Mutations in a minibinder against a VanZ-like protein

The binder covered a largely hydrophobic helical surface and an adjoining polar loop on its target, a VanZ-like domain-containing protein from Paenibacillaceae.

Target sequence: MKQTNHSPRSWWRWLPALLWMGVIFWLSSRTGDQLGGIMPWFQKLLPFMQSFDWGHFVAYFILAFLLAYGFGARALRWRVRLLVVLLCVLYGVSDEYHQSFVDGRTPDANDIRNDGIGALLAMLALSVPMIRRRWTRFGR

Starting binder sequence: PEEQLKIIYPHVKRGAEEMLARQRRYLARLKKRADESGSPEDIAAYEKMKAAVAEMEKYMPEAIEAVMAIIREILILLEDLAN

Co-folded model of the target and the binder:
Amino acid sequence: MKQTNHSPRSWWRWLPALLWMGVIFWLSSRTGDQLGGIMPWFQKLLPFMQSFDWGHFVAYFILAFLLAYGFGARALRWRVRLLVVLLCVLYGVSDEYHQSFVDGRTPDANDIRNDGIGALLAMLALSVPMIRRRWTRFGR
Amino acid sequence: PEEQLKIIYPHVKRGAEEMLARQRRYLARLKKRADESGSPEDIAAYEKMKAAVAEMEKYMPEAIEAVMAIIREILILLEDLAN
């Protein structure tokens, strides 16, 4: 029996994306005060990250690559890259819905825009020859 | 995908309306706190949330349609990938 997108071991390719989605969910569960308490630690690890507005861009840039890893070499096809961007945007919408349960967190369409830009930039990066070469070797 | 979209639409609409309702309730709590304390911090929090809720109300129909369009394209792309 043959599955269209997966060998028996390819399901492992989705674990990084699922774990990262859990991290995004956890961060979205934090109140504004809780996020203020952890921002210095993020800036120590990611010094270009000056606010959690940049966090949406970075988080969804990373998520897009991890989703593309799940698709493997198919992620080099433009239709799959579009699918990854749309999945990231949809997850961002669901994350804003989730945030509506957290006092002190304001759902914001600008967050969804940043999610999409981050994902789009990640998928455009797969057109860079050095990254594309590594992807064809690495991605299966 | 039109049949799937017809099934999905009421859920997207309901979720959006529930989100707005929760934000309106939170806004009412912020107003009460600002009225009772009078502090500049509480007033600023209320005004910021009031603007956010007004924006959500203004763009809610368009937001629902945008989400449905995204879901439609995802379904089309998934079908293409399966073939």
């Amino acid at each position: 029996m043959k599955q269209t997108n997966h060998s028996p071991r390819s399901w492992w390719r989705w674990l990084p994306a699922l774990l990262w989605m859990g991290v995004i969910f956890w961060l979205s569960s934090r109140t504004g005060d809780q996020l203020g308490g952890i921002m210095p630690w993020f800036q120590k690890l990611l010094p270009f990250m000056q606010s959690f507005d940049w966090g949406h861009f970075v988080a969804y840039f990373i998520l897009a690559f991890l989703l593309a890893y799940g698709f493997g070499a198919r992620a080099l096809r433009w239709r799959v890259r579009l699918l990854v961007v749309l999945l990231c945007v949809l997850y961002g919408v669901s994350d804003e819905y989730h945030q509506s349960f957290v006092d002190g967190r304001t759902p914001d369409a600008n967050d969804i825009r940043n999610d999409g830009i981050g994902a789009l930039l990640a998928m455009l990066a797969l057109s860079v020859p050095m990254i594309r070469r590594r992807w064809t070797r690495f991605g299966r | 995908p039109e049949e799937q979209l017809k099934i999905i639409y009421p859920h997207v609409k309901r979720g959006a309306e529930e989100m707005l309702a929760r934000q309106r309730r939170y806004l009412a709590r912020l107003k009460k706190r600002a009225d009772e304390s009078g502090s500049p911090e509480d007033i600023a929090a209320y005004e910021k949330m009031k603007a956010a809720v007004a924006e959500m109300e203004k763009y809610m129909p368009e937001a629902i349609e945008a989400v449905m369009a995204i879901i439609r394209e995802i379904l089309i792309l998934l079908e293409d990938l399966a073939n």

Binder helix 2 lay along target L82, L83, L86, L87, L90 and V93, while helix 1 met target Y97, S100 and F101 and the loop from D103 to P107. All structures and outcomes here came from computational prediction and assessment of the interface, not from measurement. Each variant was compared with the parent sequence, meaning the best design up to that point.

1. Q23M was predicted to be severely damaging. On binder helix 1, Q23 had hydrogen-bonded to the backbone of target S100 and rested against P107. Methionine cannot donate such a bond, a plausible reason for the loss, although the variant could not be placed reliably on the target.

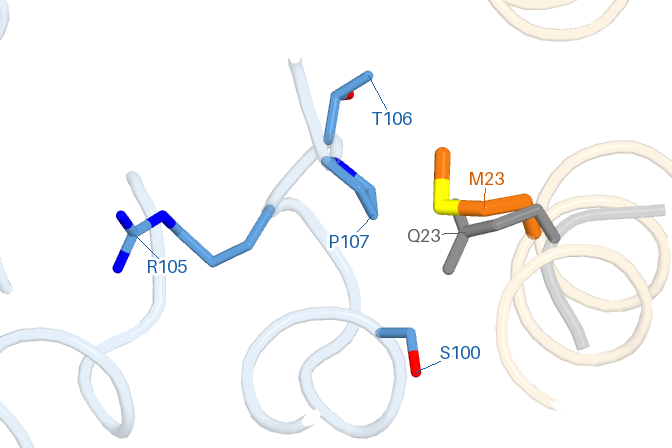
Q23M is shown with the old side chain in gray, the new one in orange and target S100, R105, T106 and P107 in blue. Throughout, dashed lines are the polar contacts of just the one model drawn; the text counts only contacts that most of the models share.

2. I71V, in helix 2, was predicted to diminish binding. The isoleucine had packed against target L90, and valine is one carbon shorter. Reduced hydrophobic contact may have been responsible, but the modelled complex was too uncertain to confirm it.

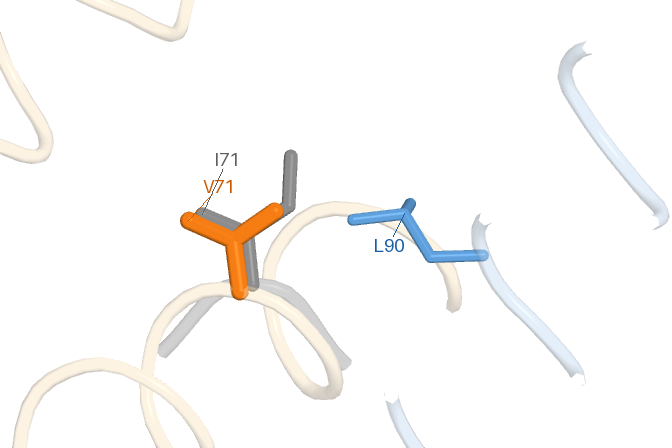
I71V is shown beside target L90.

3. Y26K was computed to be highly unfavorable. The helix 1 tyrosine had lain against target D103, and no dependable binding arrangement emerged with lysine. A positive charge near an aspartate was apparently no substitute for the ring.

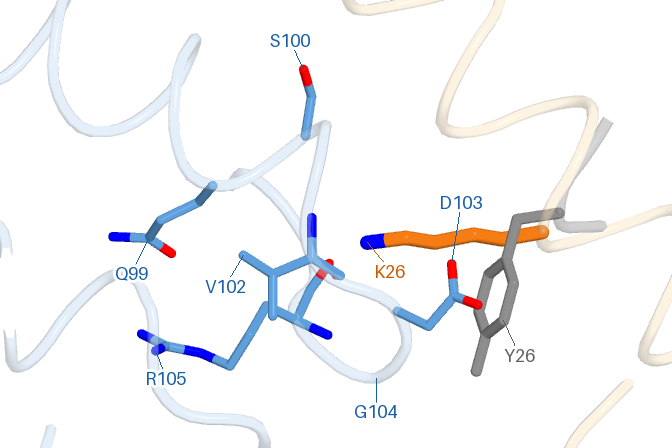
Y26K is shown near target S100, D103, G104 and R105.

4. The variant combining G15L, I70L and E73L was predicted to bind far more tightly. Each old residue had only grazed the target. Now L15 on helix 1 met target Y97, while on helix 2, L70 settled against target L86, V89 and L90 and L73 against target L86. Binder R22 also reached target Y97, though binder I71 and L77 lost their respective contacts with target L90 and R79. Fuller coverage of hydrophobic surface probably helped, but no single mutation could be credited. All three entered the parent sequence.

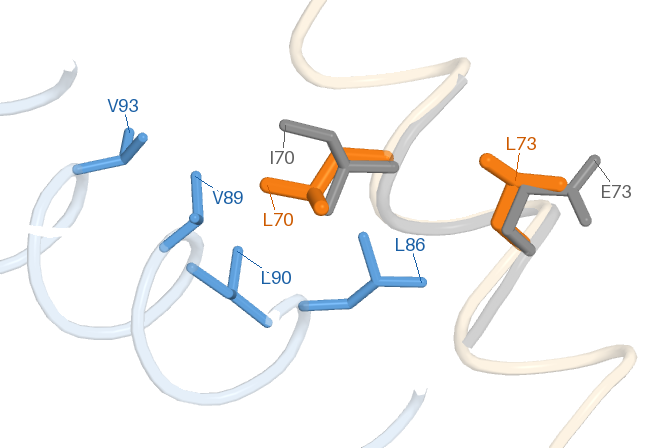
I70L and E73L are shown with target L86, V89, L90 and V93.

5. Together, Q23K, A66R and L70I were predicted to be tolerated, with little net change. K23 lay against target S100 and hydrogen-bonded to the R105 backbone, perhaps replacing glutamine's bond to S100. Binder position 66 made no lasting contact either way. I70 kept only target L86, but binder I71 and I74 picked up target L90 and L83, respectively. Gains and losses may have cancelled, and the parent sequence was retained.

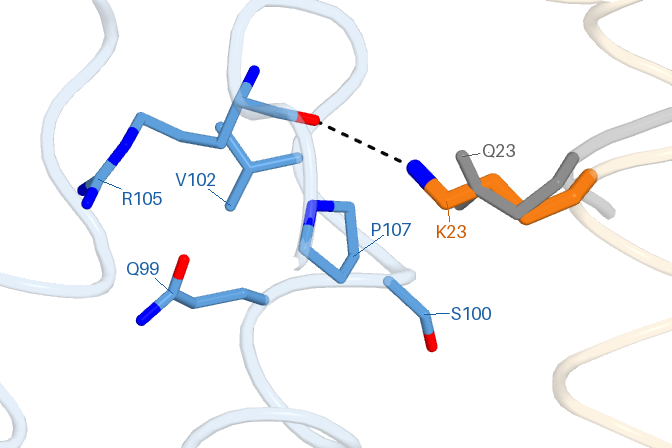
Q23K is shown with target S100, R105 and P107.

6. L15G was predicted to leave binding about the same. Packing against target Y97 mostly disappeared, while binder E18 gained a hydrogen bond to that tyrosine. This suggested that the helix 2 pair supplied most of the benefit in variant 4, though the new bond may have masked a loss. L15 stayed in the parent sequence.

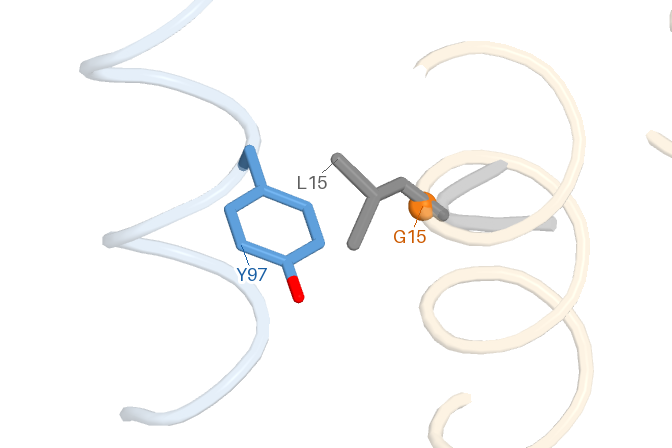
L15G is shown beside target Y97.

7. M49Y was predicted to be advantageous. The helix 2 methionine had only brushed target T106, whereas tyrosine packed against both G104 and T106. Its broad ring probably covered the loop better, outweighing a lost contact between binder R22 and target Y97. Y49 was carried forward.

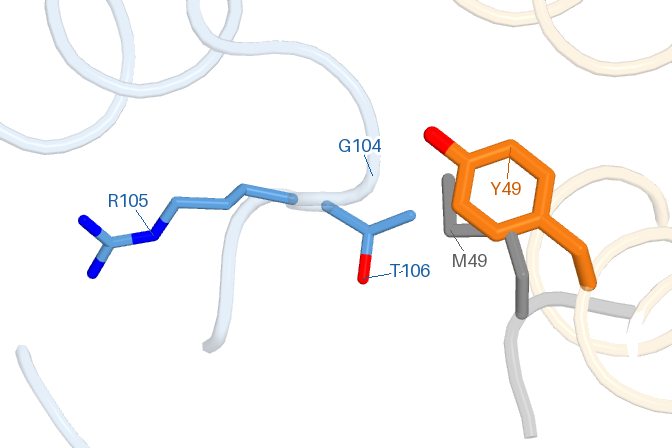
M49Y is shown with target G104, R105 and T106.

8. R22W was predicted to diminish binding sharply. From helix 1, arginine had hydrogen-bonded to target S100 and leaned on F101. The tryptophan variant had no trustworthy placement, but a rigid ring might well struggle to combine packing with arginine's long polar reach.

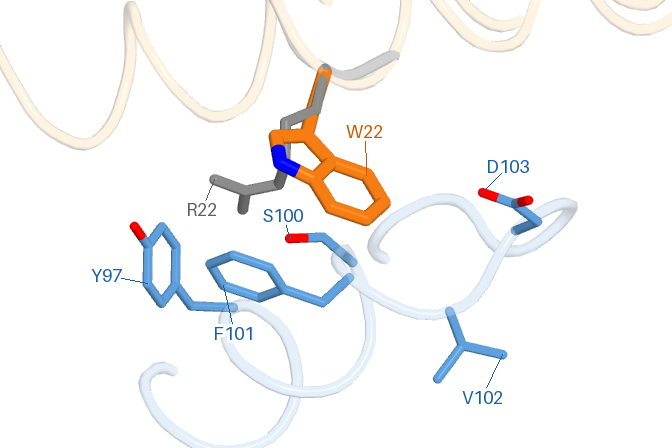
R22W is shown near target Y97, S100, F101 and D103.

9. With Y26R, the design was predicted to bind much more weakly. Tyrosine had covered target D103 and G104, which arginine scarcely reached, and binder Y49 also lost its contact with G104. The two binder tyrosines may therefore have supported each other against the loop.

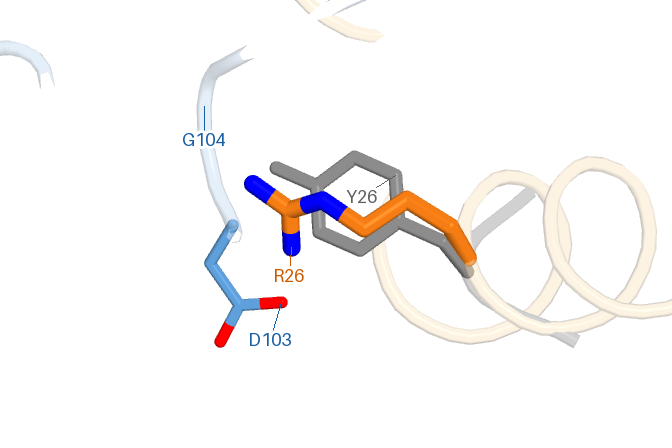
Y26R is shown with target D103 and G104.

10. Q23S was computed to be strongly unfavorable. The bond to the target S100 backbone vanished, and serine made no consistent contact, probably because it was too short. A new hydrogen bond between binder E18 and target Y97 did not make up the difference.

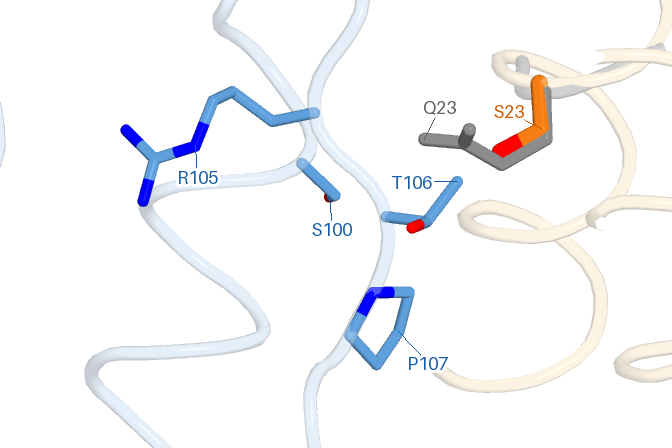
Q23S is shown near target S100, R105, T106 and P107.

11. Combining L15Y, Y26K and L77W was predicted to be very damaging. In the parent sequence, L15 had touched target Y97, Y26 target D103 and G104, and L77 target L82 and L83. The new contacts could not be assigned with confidence. Y26K had fared badly alone and might have explained the result, so the other two mutations could not be judged.

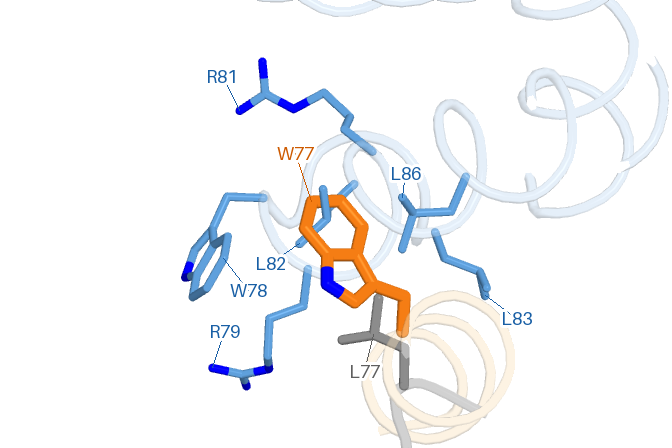
L77W is shown among target R79, L82, L83 and L86.

12. R29H was computed to be unfavorable. The helix 1 arginine had formed a salt bridge with target D103, whereas histidine, shorter and mostly uncharged, found no stable partner. Binder R22 also lost its bond to target S100, while the binder L15 backbone gained one to target Y97. The missing charge pair was the likeliest cause.

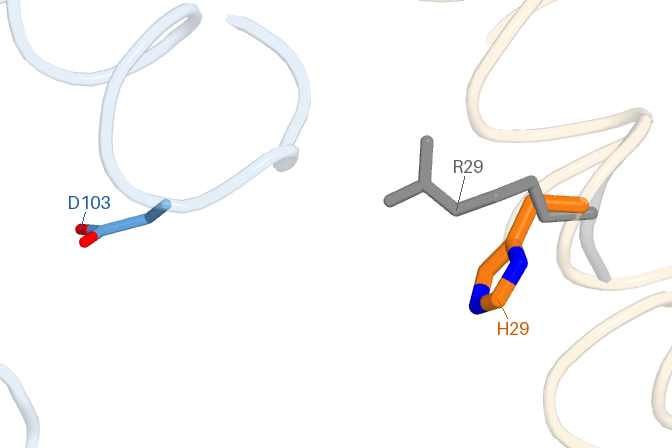
R29H is shown beside target D103.

13. Q23D was predicted to diminish binding greatly. Aspartate gave up the bond to the target S100 backbone and only skimmed R105, T106 and P107. Short and negatively charged, it has no side-chain hydrogen to offer a backbone carbonyl, which probably made it a poor match.

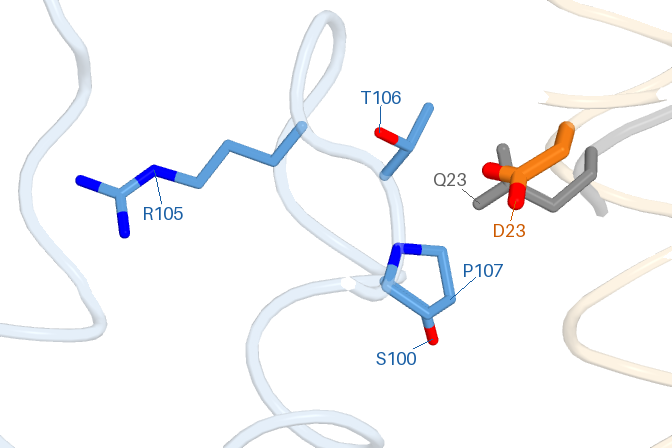
Q23D is shown with target S100, R105, T106 and P107.

14. The Q23I variant was predicted to bind far more weakly. Its position on the target was unresolved, but isoleucine could not have reproduced glamutine's side-chain bond to target S100. As with methionine, hydrophobic bulk seemed unable to replace that interaction.

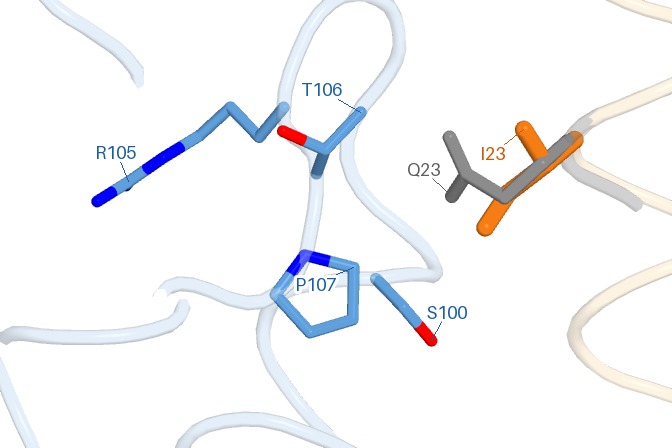
Q23I is shown near target S100, R105, T106 and P107.

15. Y26H was predicted to be highly damaging. Packing against target D103 and G104 dwindled to a faint contact with G104. Binder Q23 also lost its bond to target S100, R29 its salt bridge to target D103, and Y49 its contact with target G104. The larger tyrosine ring appeared to steady this whole region.

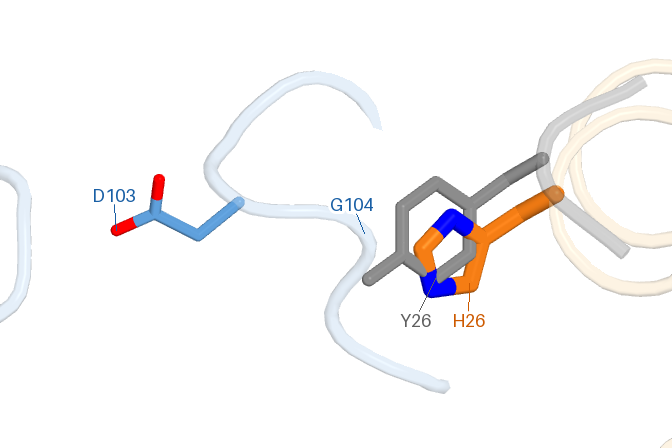
Y26H is shown with target D103 and G104.

16. L15V was computed to be very unfavorable. Valine still packed against target Y97, but binder Q23 lost its bond to the target S100 backbone. Glycine had been tolerated here in an earlier parent sequence, so smaller size alone was an unlikely cause. Branching next to the backbone may have disturbed helix 1, though the local contacts did not explain the result.

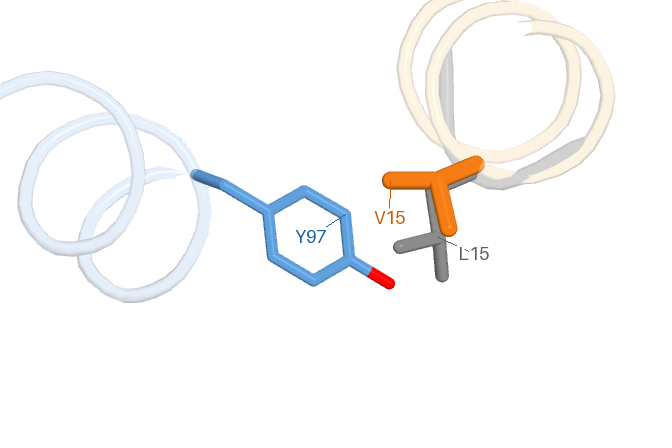
L15V is shown beside target Y97.

17. I74L, L77K and D80N together were predicted to diminish binding severely. On helix 2, I74 had contacted target L86, L87 and L90, L77 had met target L82 and L83, and D80 had formed a salt bridge with target R79. No reliable complex emerged. Altered packing, a charge among leucines and removal of the acidic partner could each have contributed.

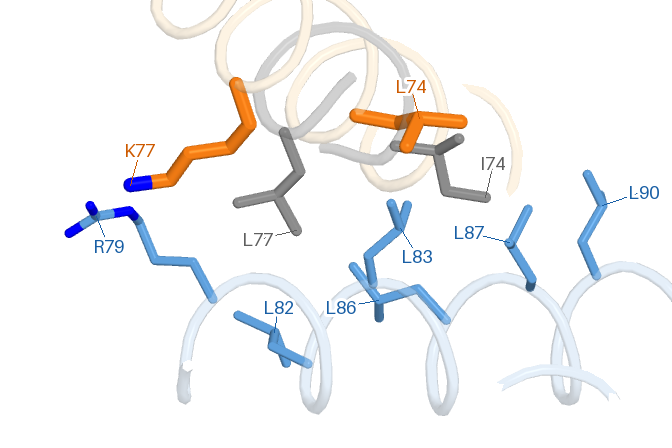
L77K and I74L are shown with target R79, L82, L83, L86, L87 and L90.

18. E18P was predicted to boost binding. Glutamate had hardly touched target Y97, whereas proline packed against F101. Binder M19 also gained contact with target F101, binder R22 exchanged its bond to target S100 for one to the F101 backbone, and the binder L15 backbone bonded to target Y97. Proline usually disrupts helices, but here it may have adjusted helix 1 to fit these aromatic residues. P18 joined the parent sequence.

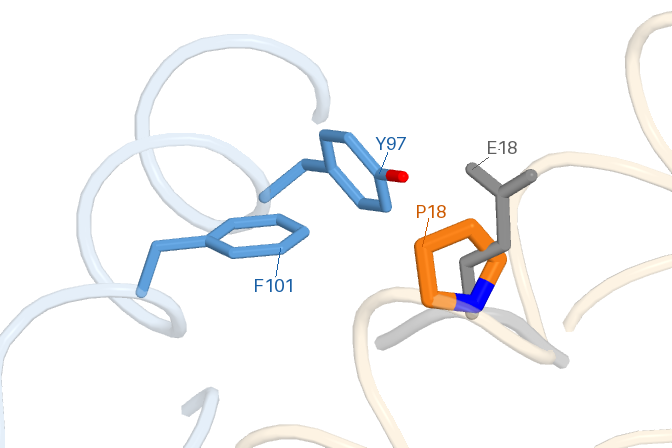
E18P is shown with target Y97 and F101.

19. With R22V, the design was predicted to bind much more weakly. Valine kept the packing against target F101 but lost arginine's bond to that residue's backbone and its salt bridge with target D103. Binder Y26 and M56 also parted from target D103 and T106, respectively. Together with R22W, this suggested that nonpolar contact alone was insufficient here.

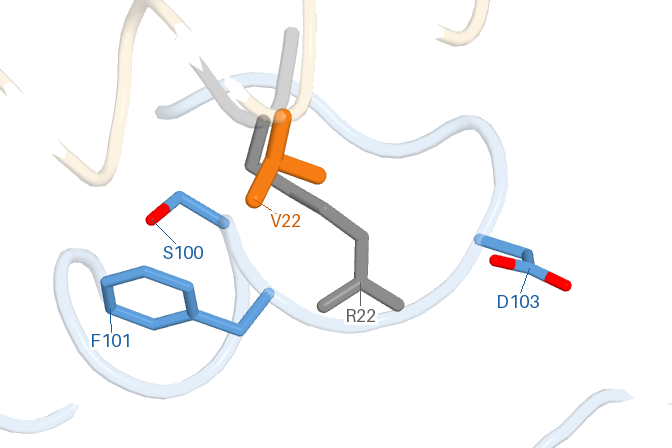
R22V is shown with target S100, F101 and D103.

The best design overall was variant 18, which carried G15L, E18P, M49Y, I70L and E73L. It was predicted to bind far more tightly than the starting design, with a confidently modelled interface.

Final binder sequence: PEEQLKIIYPHVKRLAEPMLARQRRYLARLKKRADESGSPEDIAAYEKYKAAVAEMEKYMPEAIEAVMALIRLILILLEDLAN

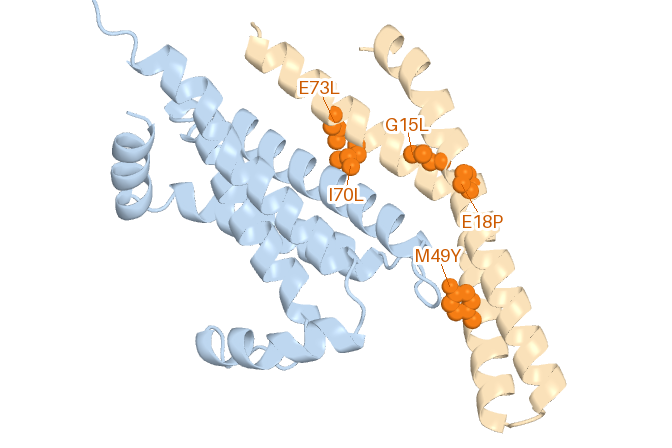
The whole final complex is shown with the target in pale blue, the binder in pale orange and side chains that differ from the start as orange spheres.

Around the target's polar loop, the predictions favored long hydrogen-bond donors and broad rings. Binder Q23 bonded to the backbone of target S100 and R105, and binder R22 and R29 paired with target D103. Binder Y26 and Y49 covered target D103, G104 and T106, with binder M56 against target T106 and P107. Short or nonpolar replacements at binder position 23 fared badly, and lysine was tolerated in the one combination tried. The predictions also argued against tryptophan or valine at 22, lysine, arginine or histidine at 26, and histidine at 29.

On the target's helical surface, the predictions favored fitted hydrophobic side chains. Binder L15, P18 and M19 lay against target Y97 and F101, with glycine acceptable at 15 but valine best avoided. Leucines at binder positions 70 and 73 appeared useful as a pair, although L73 had no steady contact in the final model. Binder L70, I74, L77 and L78 covered the target's leucine-rich strip, and D80 paired with target R79 at its edge. Evidence from combined mutations favored keeping that binder face nonpolar and its bordering salt bridge intact.